Designing a nanobody against a YD repeat-containing protein

The target is a YD repeat-containing protein from Pseudomonadota, or possibly one domain of it. The binding site lies across several beta strands and neighboring loops, and mixes hydrophobic patches with polar and charged side chains.

Target sequence: MAEEPSGTCRYFVTYSGVKLPLRLLNELDASQLENRNTYFRGYFDDQDHLVKLQKIVYSEIEMEHRYTYQSDGRLKHAEIIDAEGEVTAMAFD

The binder is a 122-residue nanobody that starts as: QVQLVESGGGLVQAGASLRLSCAASGSISDDNIIFMGWYRQAPGKQRELVAAILTATDQKNYADSVKGRFTISRDRAKNMVYLQMNSLKPEDTAVYYCNFLWNDGENQKRSWGQGTQVTVSS

In silico complex, binder last:
């Protein structure tokens, strides 16, 4: 029952790669979500940077990444919350 | 599918150095690992991230309490991750765990070693 974060919310089929921030792929519109049990939810700031992604499985958040950015667009902070609730928080210069 | 075994812990005096090793086996490649890292847990405390390497960029992150004293590194050919711990202090006493965050194709998974004890006496 977490509050939805502010910003633009978009939906996707999957992600690719291992580089942070993860790249979300195959965007879905609202009608395409109706019959899906598994999808990704991404929140984007005013500069179109991904600030939060969530894997949704049967209406539950299975994993979550949170990102912040330097003024030049480089990754500043990443927080990774896995399906078992373990948190990894990393800061970058 | 990713198995981790730590070694190199022990009992040392303050100011000493230790090098921890983590041997990784299984379905390992730079294409499926998001980060490699070391956590530690002292009795009665929460487990904390000590150091990490992001595999895609080789960027490294360290806890503030260990910056300048600890160095994380890896050997890709041997699937090894190391933590060089210099200028050890009694507050570094903990069980140290190797941890990988990785993809098995569809899901992110986290693998832990069983831990290696580091004890630093004053």
């Amino acid at each position: 029952m977490a509050e939805e974060p502010s910003g633009t919310c978009r939906y996707f089929v999957t992600y690719s790669g291992v580089k942070l921030p993860l790249r979300l792929l195959n965007e879905l519109d609202a009608s395409q979500l109706e019959n899906r049990n598994t999808y990704f939810r991404g929140y984007f700031d005013d500069q179109d940077h991904l600030v939060k992604l969530q894997k949704i499985v049967y209406s539950e958040i299975e994993m979550e990444h949170r990102y912040t950015y330097q003024s030049d667009g480089r990754l500043k902070h990443a927080e990774i919350i896995d399906a078992e609730g373990e948190v990894t928080a990393m800061a970058f210069d | 599918q990713v198995q981790l075994v730590e070694s190199g812990g022990g009992l040392v005096q303050a100011g000493a150095s230790l090098r921890l090793s983590c041997a990784a086996s299984g379905s390992i490649s730079d294409d499926n690992i998001i980060f490699m890292g070391w956590y530690r847990q002292a009795p009665g405390k929460q487990r904390e991230l000590v150091a990490a390497i992001l595999t895609a960029t080789d960027q490294k992150n360290y806890a503030d309490s260990v910056k300048g004293r600890f160095t994380i590194s890896r050997d890709r050919a041997k699937n090894m991750v190391y933590l060089q711990m210099n200028s050890l202090k009694p507050e570094d006493t903990a069980v140290y765990y190797c941890n990988f965050l990785w993809n098995d194709g569809e899901n992110q998974k986290r693998s832990w070693g069983q831990g290696t004890q580091v004890t630093v006496s004053s």

Every structure and outcome here is computed rather than measured, so any of them may be mistaken. Residues are numbered sequentially along each chain, not by an antibody scheme.

At the start, the binder's CDR1 and CDR2 loops cover hydrophobic target residues, including Val18, Leu20, Met90 and Phe92. CDR3 makes polar contacts with the target's Tyr15, Lys55, His65, Asp82 and Thr88, while the framework reaches target Glu86 and Thr88. Each trial edits the current lead, the best design so far, and is compared with it.

1. The first trial is p.Glu106Asp in CDR3, where the glutamate only grazes target Lys55. The modelled interaction gets much stronger, and this design becomes the current lead. Asp106 forms a salt bridge and a backbone hydrogen bond with target Lys55, hydrogen-bonds to target Thr14, and nestles against the target's Thr14, Tyr15 and Phe40. The charge is unchanged, so the likely explanation is fit: a side chain shorter by one carbon puts the carboxylate where its partners are.

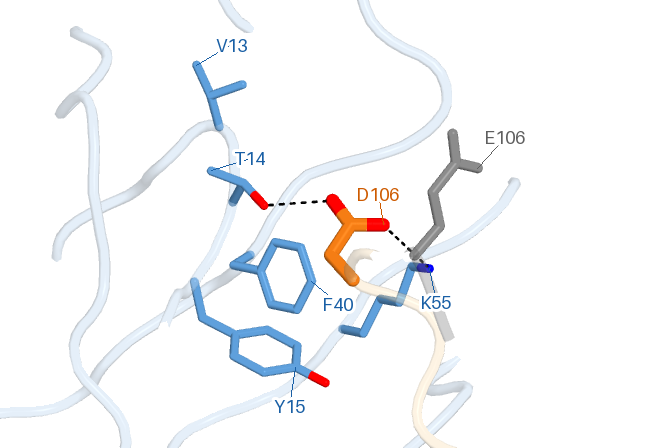
The p.Glu106Asp edit, with the old side chain gray, the new one orange, and target residues including Thr14, Tyr15, Phe40 and Lys55 blue. These views use one predicted model apiece and draw its polar contacts as dashes; some don't hold up in repeat predictions, and the text doesn't count them.

2. In CDR2, p.Thr55Trp, p.Gln59Met and p.Asn61Leu come together. Thr55 skims target Val18, Gln59 rests on target Phe92, and Asn61 touches target Met90 and hydrogen-bonds to the backbone of target Ala91. The result is a large predicted loss. Met59 and Leu61 keep the packing, but the hydrogen bond goes, Trp55 finds no lasting partner, and Asp106 stops packing against target Thr14. Giving up a polar bond for no new packing may explain it, though no single edit can be blamed.

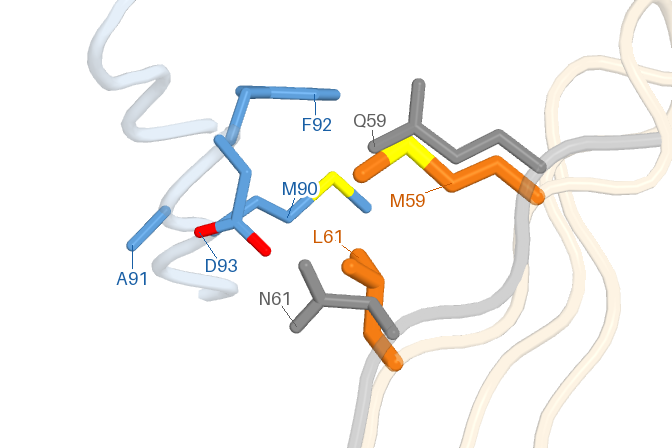
The p.Gln59Met and p.Asn61Leu edits beside target Met90, Ala91, Phe92 and Asp93.

3. This trial pairs p.Phe35Leu in CDR1 with p.Arg110Tyr in CDR3. Phe35 lies on the target's Thr88 and Met90, while Arg110 makes a salt bridge to target Asp82, hydrogen-bonds to target Thr88 and touches target Glu86. The design is predicted to bind far worse. Leu35 keeps only target Met90, Tyr110 leans on the target's Ile80 and Asp82 without polar bonds, and Asp106 loses target Thr14 and Phe40. Removing a positive charge from an acidic patch is a plausible cause.

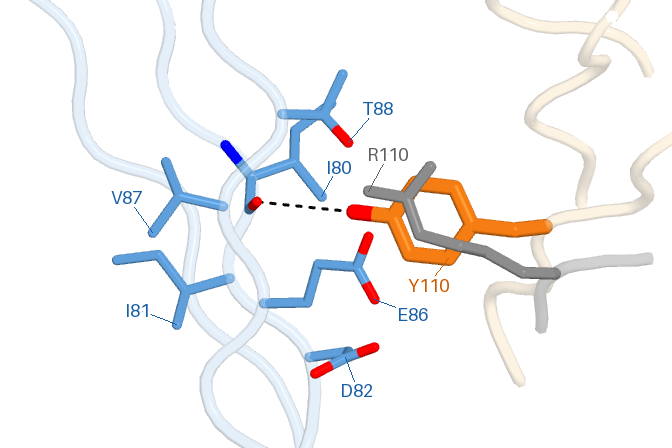
The p.Arg110Tyr edit near target Ile80, Asp82, Glu86 and Thr88.

4. Next come p.Leu54Ala in CDR2, and p.Trp102Tyr and p.Asn107Ser in CDR3. Leu54 contacts the target's Met90 and Phe92, Trp102 has no stable partner, and Asn107 hydrogen-bonds to target Lys55. The combination is computed to be unfavorable. Ser107 keeps that bond and Tyr102 stays unengaged, but Ala54 loses target Met90 and Asp106 lets go of target Thr14. Those losses may outweigh new packing between Asn61 and target Ala91.

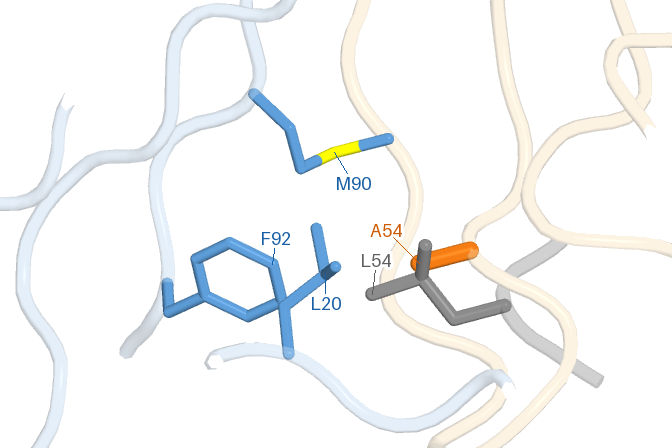
The p.Leu54Ala edit with target Leu20, Met90 and Phe92.

5. Both p.Asn103Asp and p.Asp106Gly fall in CDR3. Asn103 hydrogen-bonds to target Tyr15 and the backbone of target Gly17, and Asp106 holds the target's Thr14, Tyr15, Phe40 and Lys55. By the model, this variant is less likely to bind. Asp103 keeps target Tyr15 but loses the backbone bond, and Gly106 hardly reaches the target. Glycine has no side chain to replace the carboxylate, which probably accounts for part of the loss.

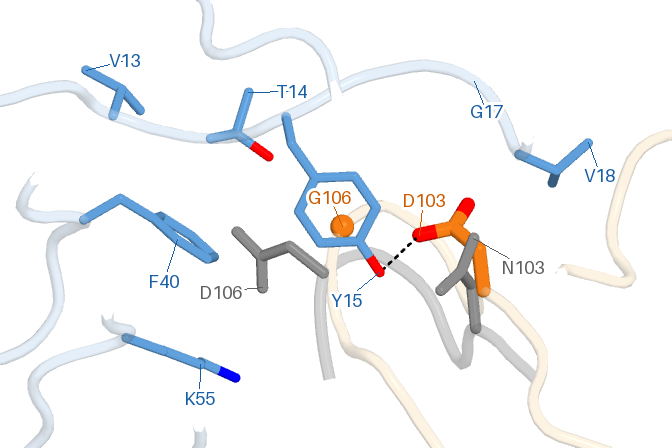
The p.Asp106Gly and p.Asn103Asp edits among target Thr14, Tyr15, Gly17, Phe40 and Lys55.

6. On its own, p.Asp106Leu swaps the aspartate bonded to the target's Thr14 and Lys55 for a hydrophobic residue of similar shape. The modelled interaction gets much weaker. Leu106 makes no persistent contact with the target, which suggests that this spot needs charge and hydrogen bonding, and that shape alone is not enough.

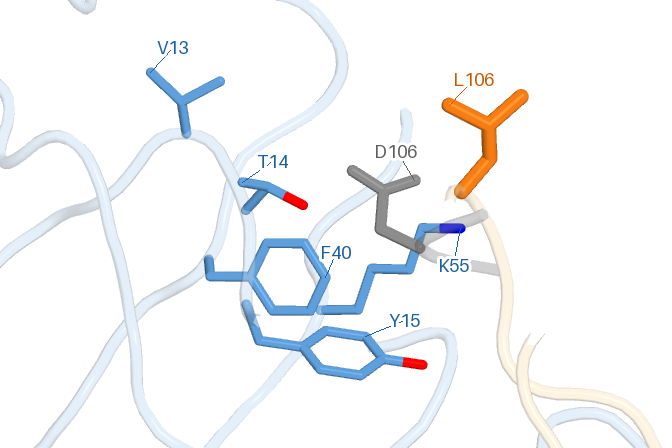
The p.Asp106Leu edit with target Thr14, Tyr15, Phe40 and Lys55.

7. Here p.Asn32Lys in CDR1 joins p.Gly105Ser and p.Asp106Tyr in CDR3. Asn32 and Gly105 only brush the target's Val18 and Tyr15, respectively, whereas Asp106 carries the salt bridge to target Lys55. A predicted loss follows. Lys32 stays marginal, Ser105 has no regular contact, and Tyr106 simply rests on target Thr14. The missing aspartate network is again the likeliest reason.

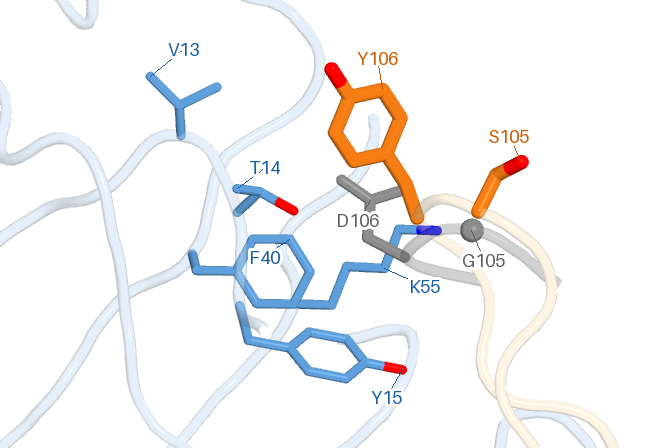
The p.Asp106Tyr and p.Gly105Ser edits near target Thr14, Tyr15, Phe40 and Lys55.

8. The edits p.Ile33Leu in CDR1 and p.Gly105Ala in CDR3 alter residues that graze the target's Val18 and Tyr15, respectively. Predicted binding is about the same, and the current lead stays. Both new side chains remain at the fringe, where modest changes seem to matter little.

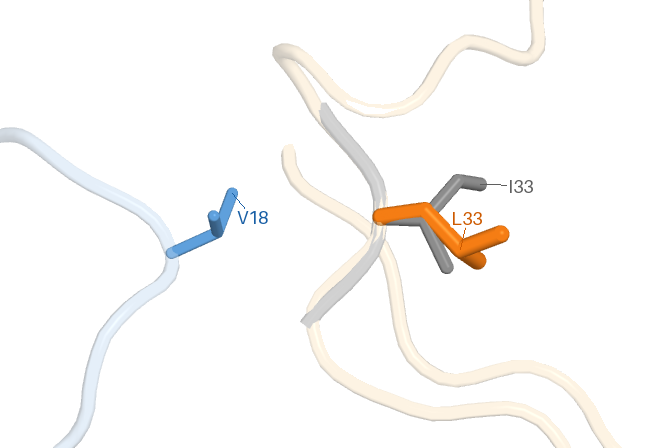
The p.Ile33Leu edit beside target Val18.

9. With p.Phe35Leu and p.Leu54Val, two hydrophobic residues get smaller. Phe35 covers the target's Thr88 and Met90, and Leu54 its Met90 and Phe92. The pair is computed to be roughly neutral and is not kept. Leu35 and Val54 retain those partners, so both positions appear tolerant of size. This also points to the arginine edit as the likelier problem in trial 3.

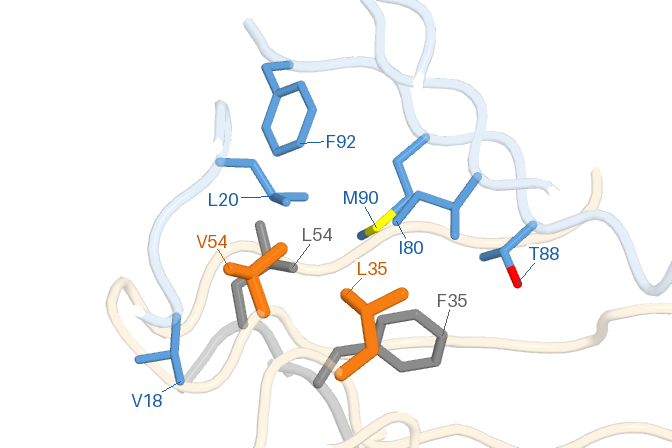
The p.Phe35Leu and p.Leu54Val edits with target Thr88, Met90 and Phe92.

10. In CDR2, p.Ala56Gly removes a methyl group lying against the target's Val18 and Lys19, and p.Gln59Tyr replaces the glutamine on target Phe92. This design is predicted to bind better and becomes the current lead. Tyr59 keeps that packing and hydrogen-bonds to the target backbone at Ala91 and Asp93. Gly56 makes little contact, but Leu54 now reaches target Leu20 and Thr57 meets target Lys19. The new bonds probably help, and glycine may let the loop settle closer, though the two effects cannot be separated.

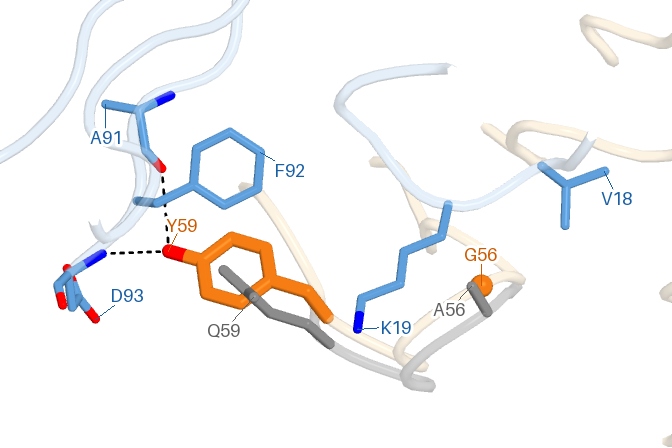
The p.Gln59Tyr and p.Ala56Gly edits with target Val18, Lys19, Ala91, Phe92 and Asp93.

11. Each CDR takes one edit: p.Ile33Val, p.Thr57Asn and p.Leu101Ile. Ile33 skims target Val18, Thr57 touches target Lys19, and Leu101 sits on target Ile80. The outcome is a predicted gain, so all three pass into the current lead. Asn57 packs against the target's Lys19 and Leu20 and hydrogen-bonds to the latter's backbone. Ile101 adds target Thr88, while Val33 stays peripheral. The backbone bond, the broader packing or both could be responsible.

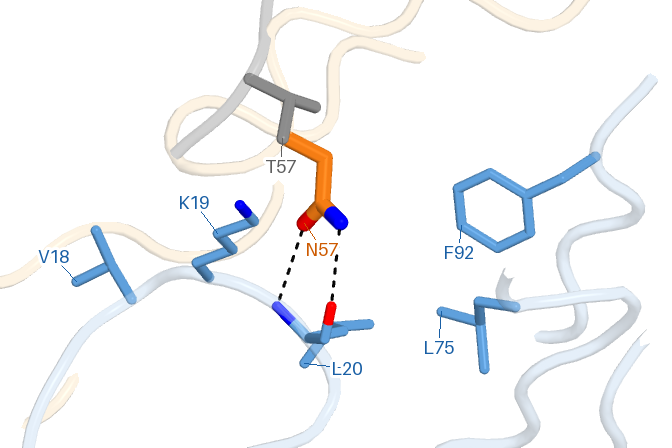
The p.Thr57Asn edit near target Val18, Lys19 and Leu20.

12. The single edit p.Gly56Met puts a long side chain where glycine scarcely meets the target's Val18 and Lys19. The modelled interaction gets weaker. Met56 packs against the target's Lys19, Leu20 and Phe92, and Thr55 gains target Val18. However, Leu54 loses target Leu20, and Asn57 loses both target Lys19 and its bond to the target backbone. Methionine seems to win its contacts by displacing more useful ones.

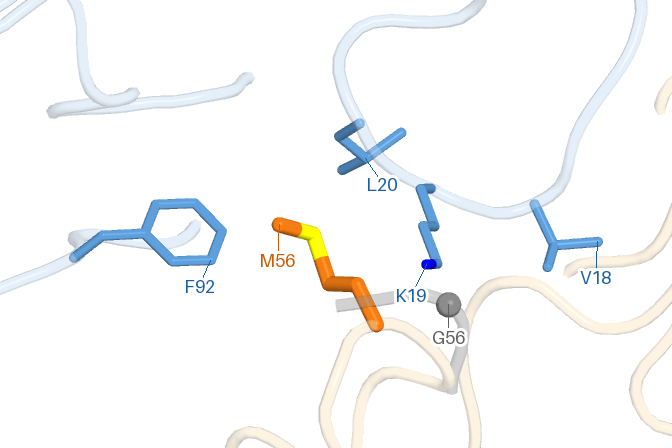
The p.Gly56Met edit among target Val18, Lys19, Leu20 and Phe92.

13. This trial combines p.Asn32Arg, p.Phe35Tyr and p.Tyr59Asp. Asn32 brushes target Val18, Phe35 covers the target's Thr88 and Met90, and Tyr59 bonds to the backbone on either side of target Phe92. Together they are computed to be unfavorable. Arg32 and Tyr35 keep the old contacts, but Asp59 retains only the packing. Arg110 gains a salt bridge to target Glu86, while binder Tyr39 and Asn57 lose their hydrogen bonds. Aspartate may be too short at position 59, and target Asp93 may repel it.

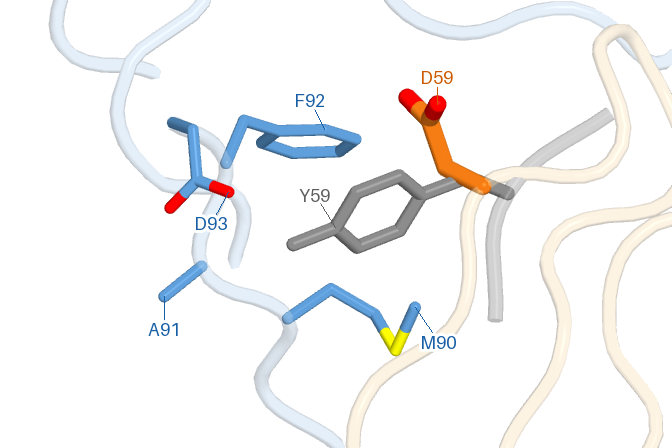
The p.Tyr59Asp edit beside target Met90, Ala91, Phe92 and Asp93.

14. In CDR3, p.Asn103Trp replaces the residue bonded to the target's Tyr15 and Gly17, and p.Arg110Ser the one bonded to its Asp82 and Thr88. The model makes this design far less likely to bind. Trp103 lies against the target's Tyr15, Leu22 and Met63 without hydrogen bonds, and Ser110 falls out of contact. Framework Tyr39 also loses its bond to target Thr88, and Asp106 loses some packing. Added bulk apparently cannot repay the lost polar contacts.

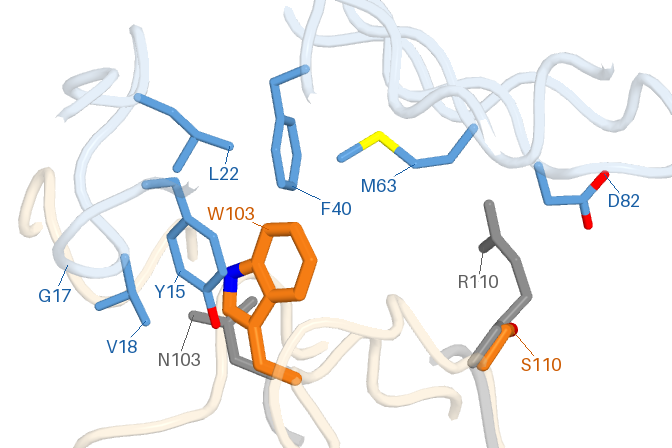
The p.Asn103Trp and p.Arg110Ser edits with target Tyr15, Gly17, Leu22, Met63 and Asp82.

15. With p.Asn107Phe, an aromatic ring replaces the CDR3 amide that hydrogen-bonds to target Lys55. The modelled interaction is essentially unchanged, and the edit is not kept. Phe107 gives up the bond and rests on target Glu62. Either that bond contributes little or the new packing offsets its loss.

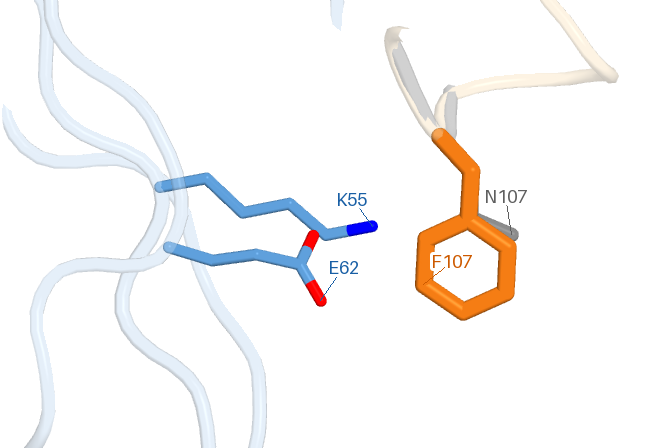
The p.Asn107Phe edit near target Lys55 and Glu62.

16. Now p.Asp106Tyr is tried alone, replacing the aspartate that engages the target's Thr14, Tyr15, Phe40 and Lys55. The variant is predicted to bind worse. Only the backbone hydrogen bond to target Lys55 survives, presumably because a large, neutral ring cannot reproduce the fit and charge of a small carboxylate.

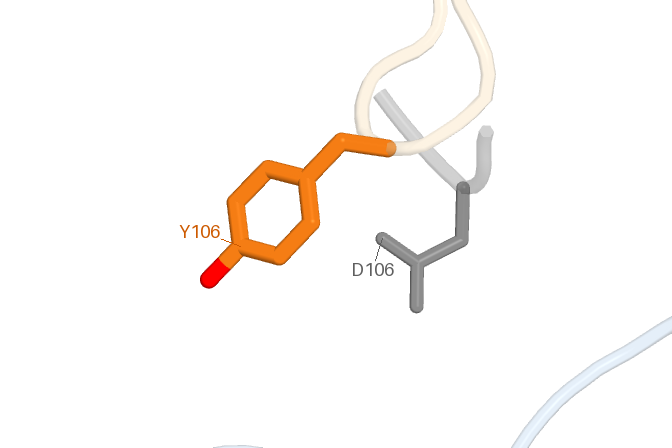
The p.Asp106Tyr edit, with the previous binder superimposed on the new pose.

17. CDR3 receives p.Asn103Asp, p.Asn107His and p.Arg110Ser. On the target, the old residues bond to Tyr15 and Gly17, to Lys55, and to Asp82 and Thr88, respectively. The predicted loss is large. Asp103 still bonds to target Tyr15, His107 switches to target Glu62, and Ser110 bonds to target Thr88, but the salt bridge to target Asp82 is gone. Binder Tyr39, Tyr59 and Asn61 lose contacts too. The missing arginine is a likely contributor, as in trials 3 and 14.

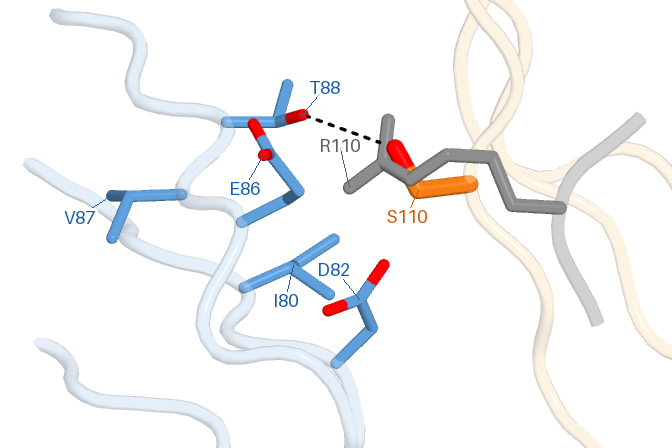
The p.Arg110Ser edit with target Ile80, Asp82, Glu86 and Thr88.

18. By itself, p.Leu54Ala trims the CDR2 leucine that touches the target's Leu20, Met90 and Phe92. Predicted binding holds about level, and the current lead stays. Ala54 keeps the target's Met90 and Phe92 but not its Leu20, and Tyr59 loses its bond to target Ala91. Those contacts appear dispensable here, hinting that the loss in trial 4 involves the other edits or the earlier background.

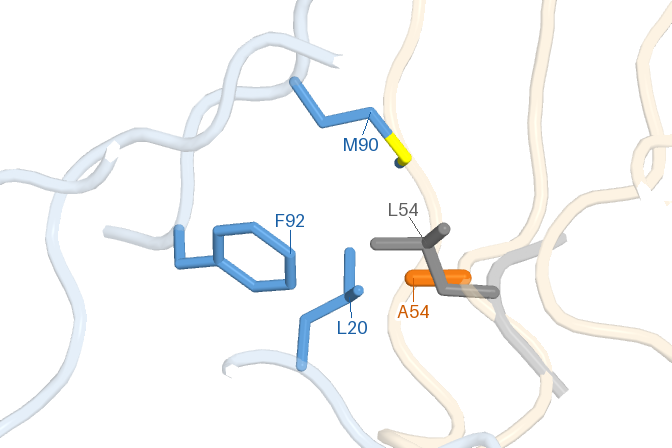
The p.Leu54Ala edit beside target Leu20, Met90 and Phe92.

The best design overall comes from trial 11 and is predicted to bind far better than the start, with a confidently modelled interface. It carries p.Ile33Val, p.Ala56Gly, p.Thr57Asn, p.Gln59Tyr, p.Leu101Ile and p.Glu106Asp.

Final sequence: QVQLVESGGGLVQAGASLRLSCAASGSISDDNVIFMGWYRQAPGKQRELVAAILTGNDYKNYADSVKGRFTISRDRAKNMVYLQMNSLKPEDTAVYYCNFIWNDGDNQKRSWGQGTQVTVSS

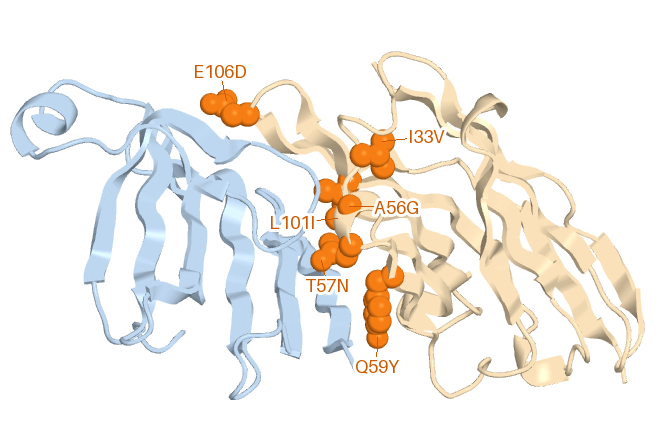
The final complex, with the target pale blue, the binder pale orange, and side chains that differ from the start as orange spheres.

The predictions favor precisely placed polar groups in CDR3. The clearest case is aspartate at binder position 106, facing the target's Thr14 and Lys55, where glutamate, leucine and tyrosine each fare worse. Arginine at 110, opposite target Asp82, and asparagine at 103, beside the target's Tyr15 and Gly17, also look important, although neither is edited alone.

In CDR2, the model prefers designs that hydrogen-bond to the target's backbone, through tyrosine at 59 and asparagine at 57, with a small residue at 56. Binder positions 34, 35, 54 and 101 supply hydrophobic cover for the target's Val18, Leu20, Ile80, Met90 and Phe92, and 35 and 54 can accept smaller side chains. Binder positions 33, 105 and 107 also show some freedom.

By these predictions, the things to avoid are removing the binder's charges at 106 and 110, crowding position 56, and trading a network of polar bonds for hydrophobic bulk. A larger side chain can touch more of this target and still lower predicted binding when its neighbors lose their hold.